# Design review of a minibinder against HapK

The target was the bacterial REDY-like protein HapK.

Target sequence: MPIVRFVFAALKPGVSAADYERFEREVDYVTAARLKTIVSYRTHRITETGAGLSGGPWDYVERIEVTDRAAYEVELALAGKELIDELYEKYLDKSKTVSVWSELVEP

Starting binder sequence: MAADATLRELRELVLEAKNGKNTASELRRHRERVDELLAEFEEHNDGGSASDDYVFDALRAARRFLERAMKRLAR

A model of the two together, with the target as the first chain:
Amino acid sequence: MPIVRFVFAALKPGVSAADYERFEREVDYVTAARLKTIVSYRTHRITETGAGLSGGPWDYVERIEVTDRAAYEVELALAGKELIDELYEKYLDKSKTVSVWSELVEP
Amino acid sequence: MAADATLRELRELVLEAKNGKNTASELRRHRERVDELLAEFEEHNDGGSASDDYVFDALRAARRFLERAMKRLAR
């Protein structure tokens, strides 16, 4: 069963999408490639809302598939202190950014 | 507080329990140790960096994992 975290990320006011996406490619993706517990890490830019539904306050959704939740959370906290602090200092509005852990609803 | 030292210890505890190498007594001791680490981090955290929240998340995830491991062993 895939173990997946979704992060719905909101940019701070005035932060350019290009700057954030460069940080994602140059720092986050590089870091993710080094972590043993990350199977897959993908960041998606939200381009529109669908079917008359509110899109919420988010600019990006990230899908993070991991081998094990506890091992991943420890590995991330250990490897990513400066990355996490820079991310929320410069790019993301922590008060609007949310994450959830999920399980696949199997057919 | 020395988050790196805490996290390295936590990684070892999680790895041992994941590999099935712990007795019920050892899992209970590991669970207690995670509670001690959590309390120490809360006491000495002067607060509010985003990375500190991730350390708390890791501690809580390890605690939950150990609790589940203890329940599986009791079956």

All structures and binding effects described here were predicted by computation, not measured in a laboratory.

## 1. R11→L and A50→V

Owing to R11→L and A50→V, the predicted complex weakened. On binder helix 1, L11 touched target V74 instead of L78. On helix 3, V50 added packing against target I84 but lost the backbone hydrogen bond to D85. Binder Y54 also lost its packing and hydrogen bond with target Y88. These losses may have outweighed the gain, and the starting design remained the parent sequence.

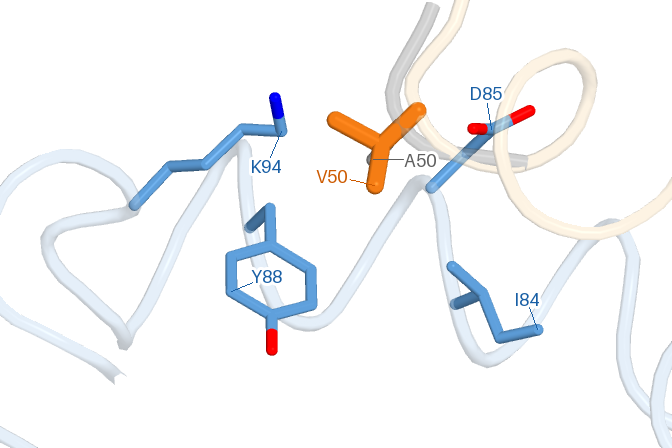
A50→V beside target I84, D85, Y88 and K94, with the old side chain gray, the new one orange and target residues blue. The close-ups each come from a single predicted structure, whose polar contacts are dashed; a bond that most other predictions lack is treated as absent in the text.

## 2. L15→N, D53→E and A61→S

The predicted outcome of L15→N, D53→E and A61→S was a more stable complex, and all three were carried forward. On helix 3, S61 replaced alanine's packing on target A70 and E73 with a hydrogen bond to E73, and binder D57 no longer crowded that like charge. E53 only grazed target K94, where aspartate had formed a salt bridge. Position 15 made no steady contact either way. Better polar pairing around target E73 was a plausible cause, though no mutation was isolated.

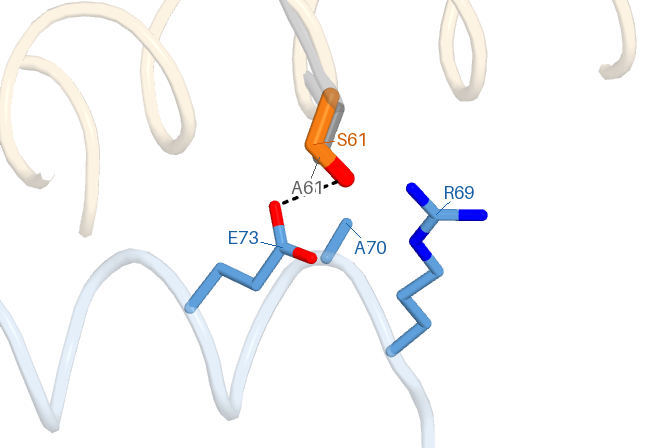
A61→S beside target R69, A70 and E73.

## 3. L10→F and S61→F

L10→F and S61→F were evaluated for their effect on binding, and the prediction was strongly unfavorable. In the parent sequence, L10 rested on target V74 and S61 hydrogen-bonded to target E73. The mutant could not be placed reliably on the target and was dropped. Either ring may have been too bulky, and F61 could not supply serine's hydrogen bond.

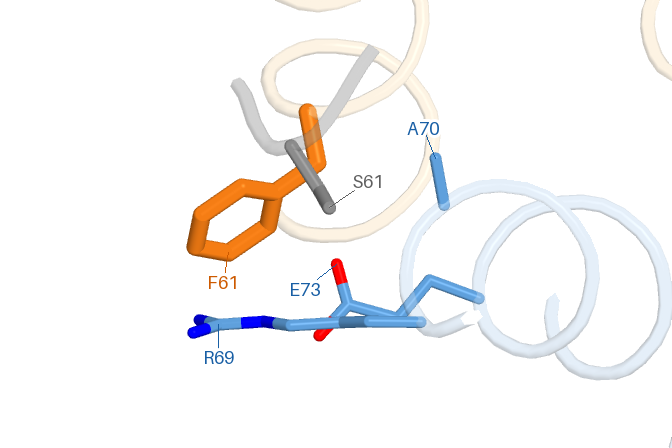
S61→F beside target R69, A70 and E73.

## 4. L10→I, K18→V and R64→I

With L10→I, K18→V and R64→I, the modelled complex weakened sharply, leaving no dependable binding geometry. The mutations reshaped the side chain against target V74, removed binder K18's salt bridge to target D68, and removed a positive charge near target R69. All three introduced β-branched residues, which suit helices less well, but the cause remained unresolved. The parent sequence was retained.

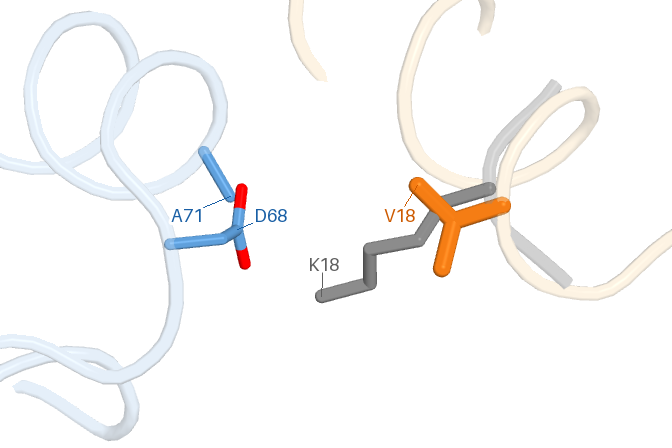
K18→V near target D68 and A71, with the mutant laid onto the parent's pose.

## 5. L59→F

The computed outcome of L59→F was stabilization of the complex, and this mutant became the parent sequence. Neither side chain at this helix 3 position touched the target steadily, so the contacts did not explain the gain. The larger ring may have improved packing within the binder.

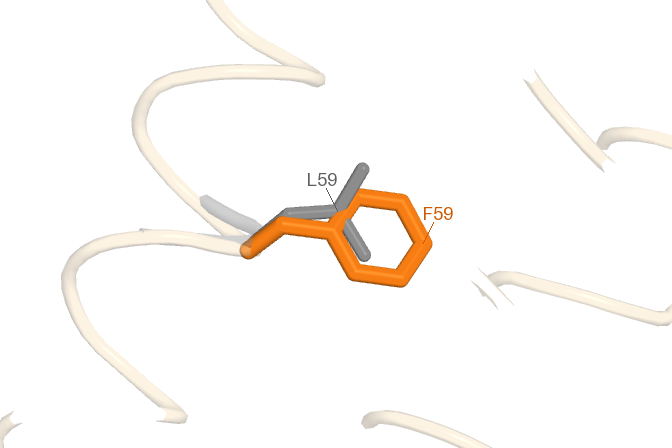
L59→F, with no target residue close enough to draw.

## 6. S51→D and Y54→K

S51→D and Y54→K were assessed together, and the predicted effect on binding was very unfavorable. Binder S51 had hydrogen-bonded to target K81 and D85, while Y54 had packed against target L76, I84 and Y88. The mutant had no credible docked arrangement and was set aside. Aspartate probably conflicted with the acidic D85, and lysine would have brought charge into a hydrophobic patch; either could have sufficed.

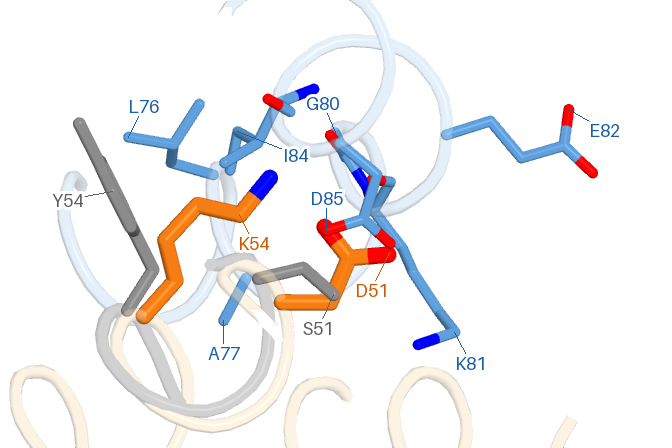
S51→D and Y54→K near target L76, K81, I84 and D85, with the mutant laid onto the parent's pose.

## 7. R31→A and L73→A

Owing to R31→A and L73→A, the complex was predicted to strengthen, and both entered the parent sequence. These binder positions, on helices 2 and 3, made no steady target contact before or after. Alanine favors helices, but the interface itself offered no explanation.

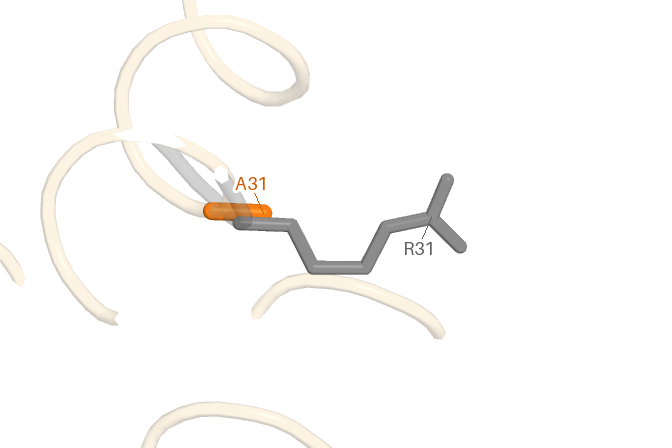
R31→A, with no target residue within drawing range.

## 8. A58→K

The modelled outcome of A58→K was severe destabilization. Binder A58, on helix 3, had sat against target E73 and V74, and with lysine no trustworthy pose emerged. Although a positive charge might seem to complement E73, this single mutation suggested that the site lacked room for a long, charged side chain. Alanine stayed.

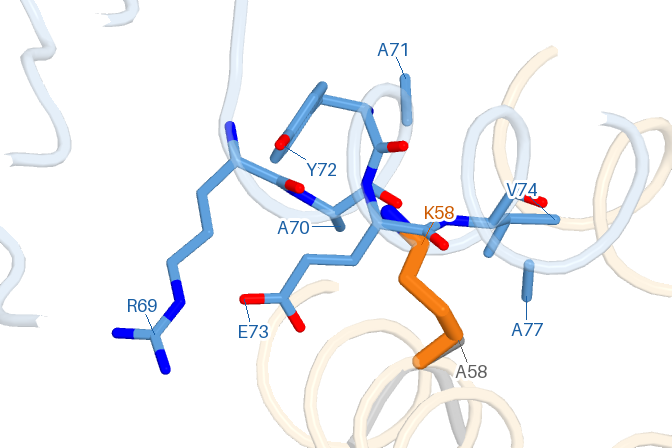
A58→K near target A70, E73, V74 and A77, with the mutant laid onto the parent's pose.

## 9. L7→M and N15→K

L7→M and N15→K were examined for their effect on binding, and the computed call was unfavorable. On helix 1, L7 had packed on target A77 and L78, whereas M7 kept only L78. K15 lost asparagine's marginal contact with target A71. Leucine's branched shape may have fitted this surface better, and neither mutation was kept.

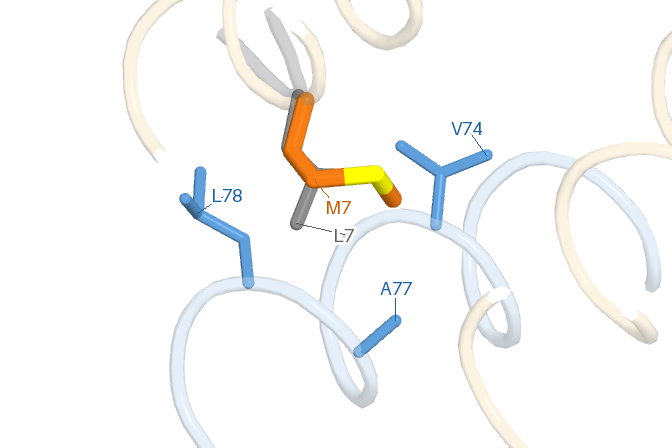
L7→M beside target V74, A77 and L78.

## 10. L38→M

With L38→M, the predicted complex stayed about as stable as before. This helix 2 position had no steady target contact with either residue, consistent with a tolerated exchange of similar hydrophobic side chains. The parent sequence kept leucine.

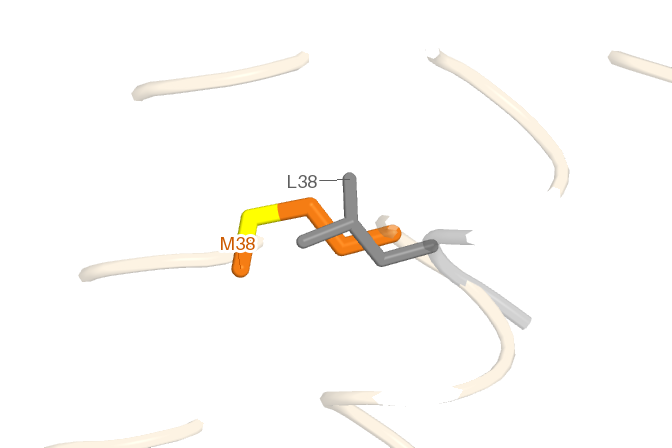
L38→M, with no target residue nearby to draw.

## 11. R11→L, A50→V and D57→Q

The predicted outcome of R11→L, A50→V and D57→Q was a stabilized complex, and the mutant became the parent sequence. L11 packed on target A71 and V74, where arginine had touched V74 and L78, and binder D4 picked up L78. V50 added target I84 while keeping Y88, K94 and the backbone hydrogen bond to D85. Q57 only brushed target R69 and E73, but removed a negative charge near the latter.

The first two mutations had fared worse in mutant 1. The difference could have come from Q57, from the mutations accumulated since, or from both.

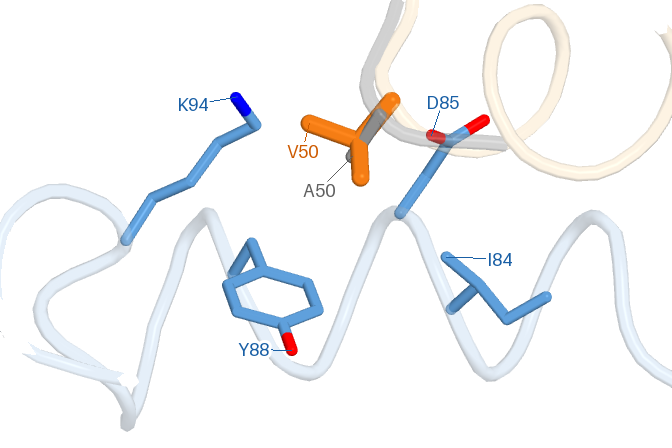
A50→V beside target I84, D85, Y88 and K94.

## 12. E40→R and K71→R

E40→R and K71→R were evaluated together, and the predicted effect on binding was essentially neutral. Neither binder position, on helices 2 and 3 respectively, engaged the target steadily, which may explain why even a charge reversal mattered little. Neither mutation was adopted.

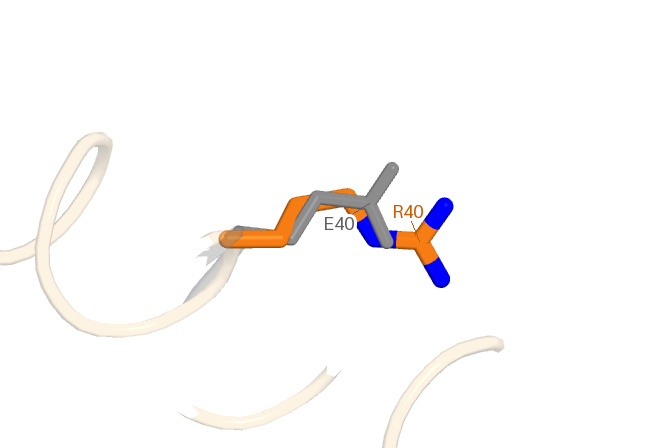
E40→R, with no target residue close enough to show.

## 13. H30→Y and E42→L

After H30→Y and E42→L, the modelled complex remained much as it was. Both positions lay on binder helix 2, and the more hydrophobic replacements gained no steady target contact. The parent sequence was unchanged.

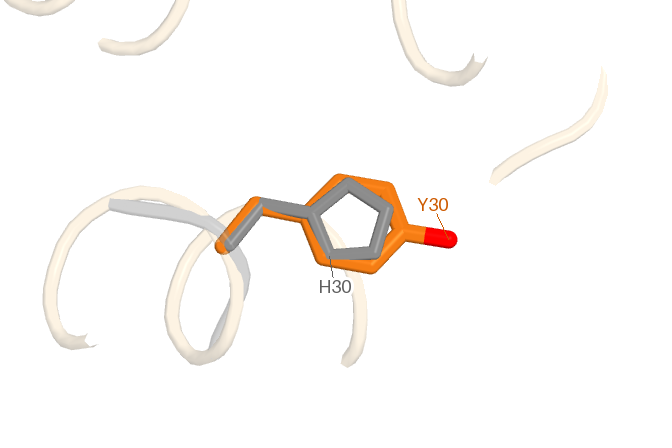
H30→Y, with no target residue in range.

## 14. A3→R and K18→I

The computed outcome of A3→R and K18→I was a stronger complex, and both helix 1 mutations were carried forward. R3 packed on target K81, which alanine had not reached, despite their like charges. I18 kept the packing on target D68 but gave up the salt bridge. That bridge was therefore dispensable here, making its loss a doubtful explanation for mutant 4. Added packing may have outweighed the electrostatic costs.

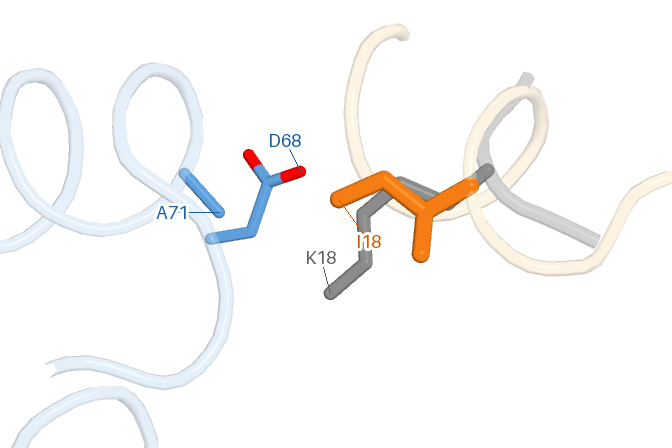
K18→I beside target D68 and A71.

## 15. E53→L and A58→K

E53→L and A58→K were assessed for their effect on binding, and the prediction was strongly unfavorable, with no reliable pose. Leucine could not maintain the salt bridge that binder E53 now made with target K94, and lysine again replaced the alanine facing target E73 and V74. Because A58→K alone had been comparably damaging, the cost of E53→L remained unknown. Both were discarded.

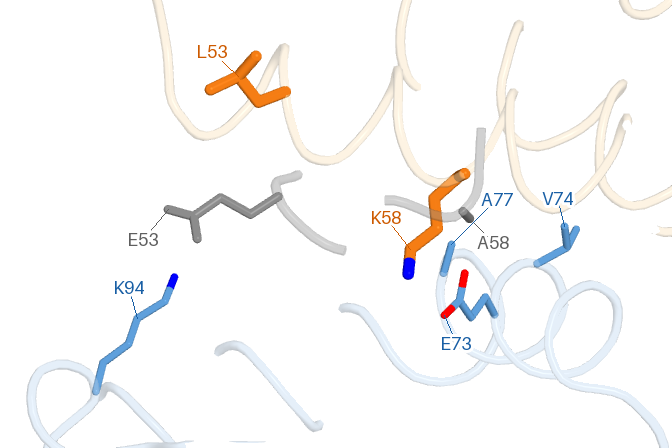
A58→K and E53→L with target E73, V74, A77 and K94.

## 16. S61→A and F65→W

Owing to S61→A and F65→W, the predicted complex weakened, so the parent sequence stood. A61 traded the hydrogen bond to target E73 for packing on A70 and E73. W65 still packed on target A70 and added a hydrogen bond to D68. Together with mutant 2, this pointed toward serine at binder position 61, although tryptophan's bulk could also have contributed.

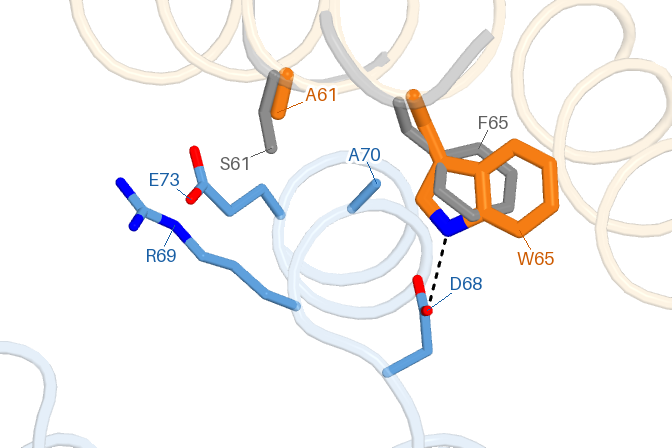
S61→A and F65→W beside target D68, R69, A70 and E73.

## 17. R3→E, Q57→G and A62→G

The modelled outcome of R3→E, Q57→G and A62→G was destabilization, and none was retained. E3 turned the like-charge pairing with target K81 into a salt bridge. However, the glycines gave up faint contacts with target R69 and V74, and binder Y54 stopped packing on target Y88. Glycine's flexibility may have loosened helix 3 enough to mask any benefit from E3.

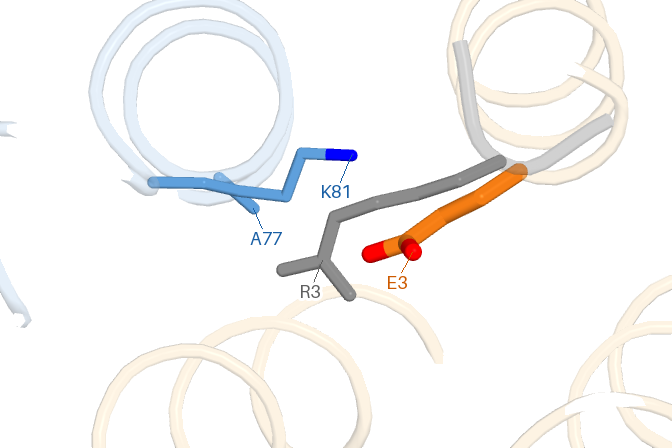
R3→E beside target A77 and K81.

## 18. V50→R

V50→R was evaluated alone, and the computed effect on binding was very unfavorable. R50 still touched target Y88 and K94 and made a backbone hydrogen bond to D85, but it lost I84 and put a positive charge beside K94. Binder R3's charge no longer lay close to target K81. Repulsion from K94 and poorer hydrophobic packing were the likely costs, and valine stayed.

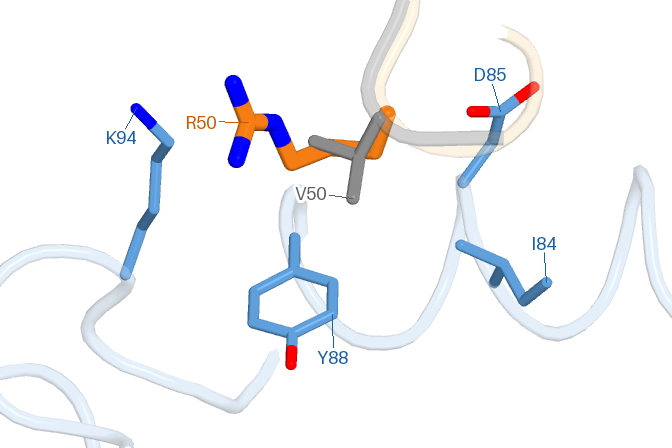
V50→R beside target I84, D85, Y88 and K94.

## 19. F65→Y

With F65→Y, the complex was predicted to hold about as before. Both rings packed on target A70, and the added hydroxyl gained no steady partner. The parent sequence kept phenylalanine.

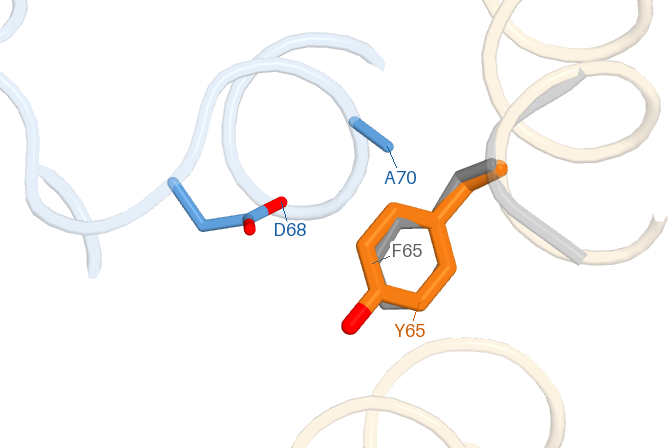
F65→Y beside target D68 and A70.

## The best design and what the predictions favored

Mutant 14 was the best overall, with a confidently modelled interface and far better predicted binding than the start. It carried A3→R, R11→L, L15→N, K18→I, R31→A, A50→V, D53→E, D57→Q, L59→F, A61→S and L73→A.

Final binder sequence: MARDATLRELLELVNEAINGKNTASELRRHAERVDELLAEFEEHNDGGSVSDEYVFQAFRSARRFLERAMKRAAR

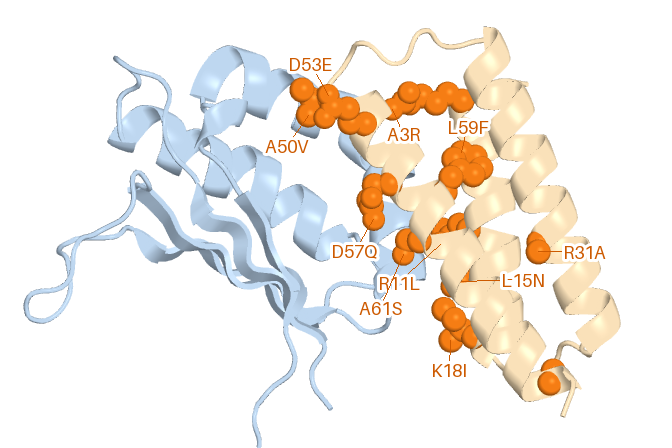
The whole final complex, with the target pale blue, the binder pale orange and side chains that differ from the start as orange spheres.

The predictions favored binder helices 1 and 3 lying against a largely helical target surface. On helix 1, aliphatic L7, L10, L11 and V14 covered target A70, A71, V74, A77 and L78, with I18 against D68. On helix 3, compact hydrophobic V50 and aromatic Y54 shared target I84 and Y88, and either phenylalanine or tyrosine at 65 covered A70.

The favored polar residues were binder S51 for target D85, E53 for K94 and S61 for E73, alongside uncharged Q57. Most of these preferences came from combined mutations and remained tentative.

The clearest things to avoid were lysine in place of the small A58 and arginine at binder position 50, each strongly disfavored alone. Combined mutants also cautioned against replacing L7 or L10, a ring at 61, charges at 51 and 54, and glycines at 57 and 62. An extra salt bridge or hydrogen bond did not guarantee better predicted binding, and close packing on intact helices appeared the safer guide.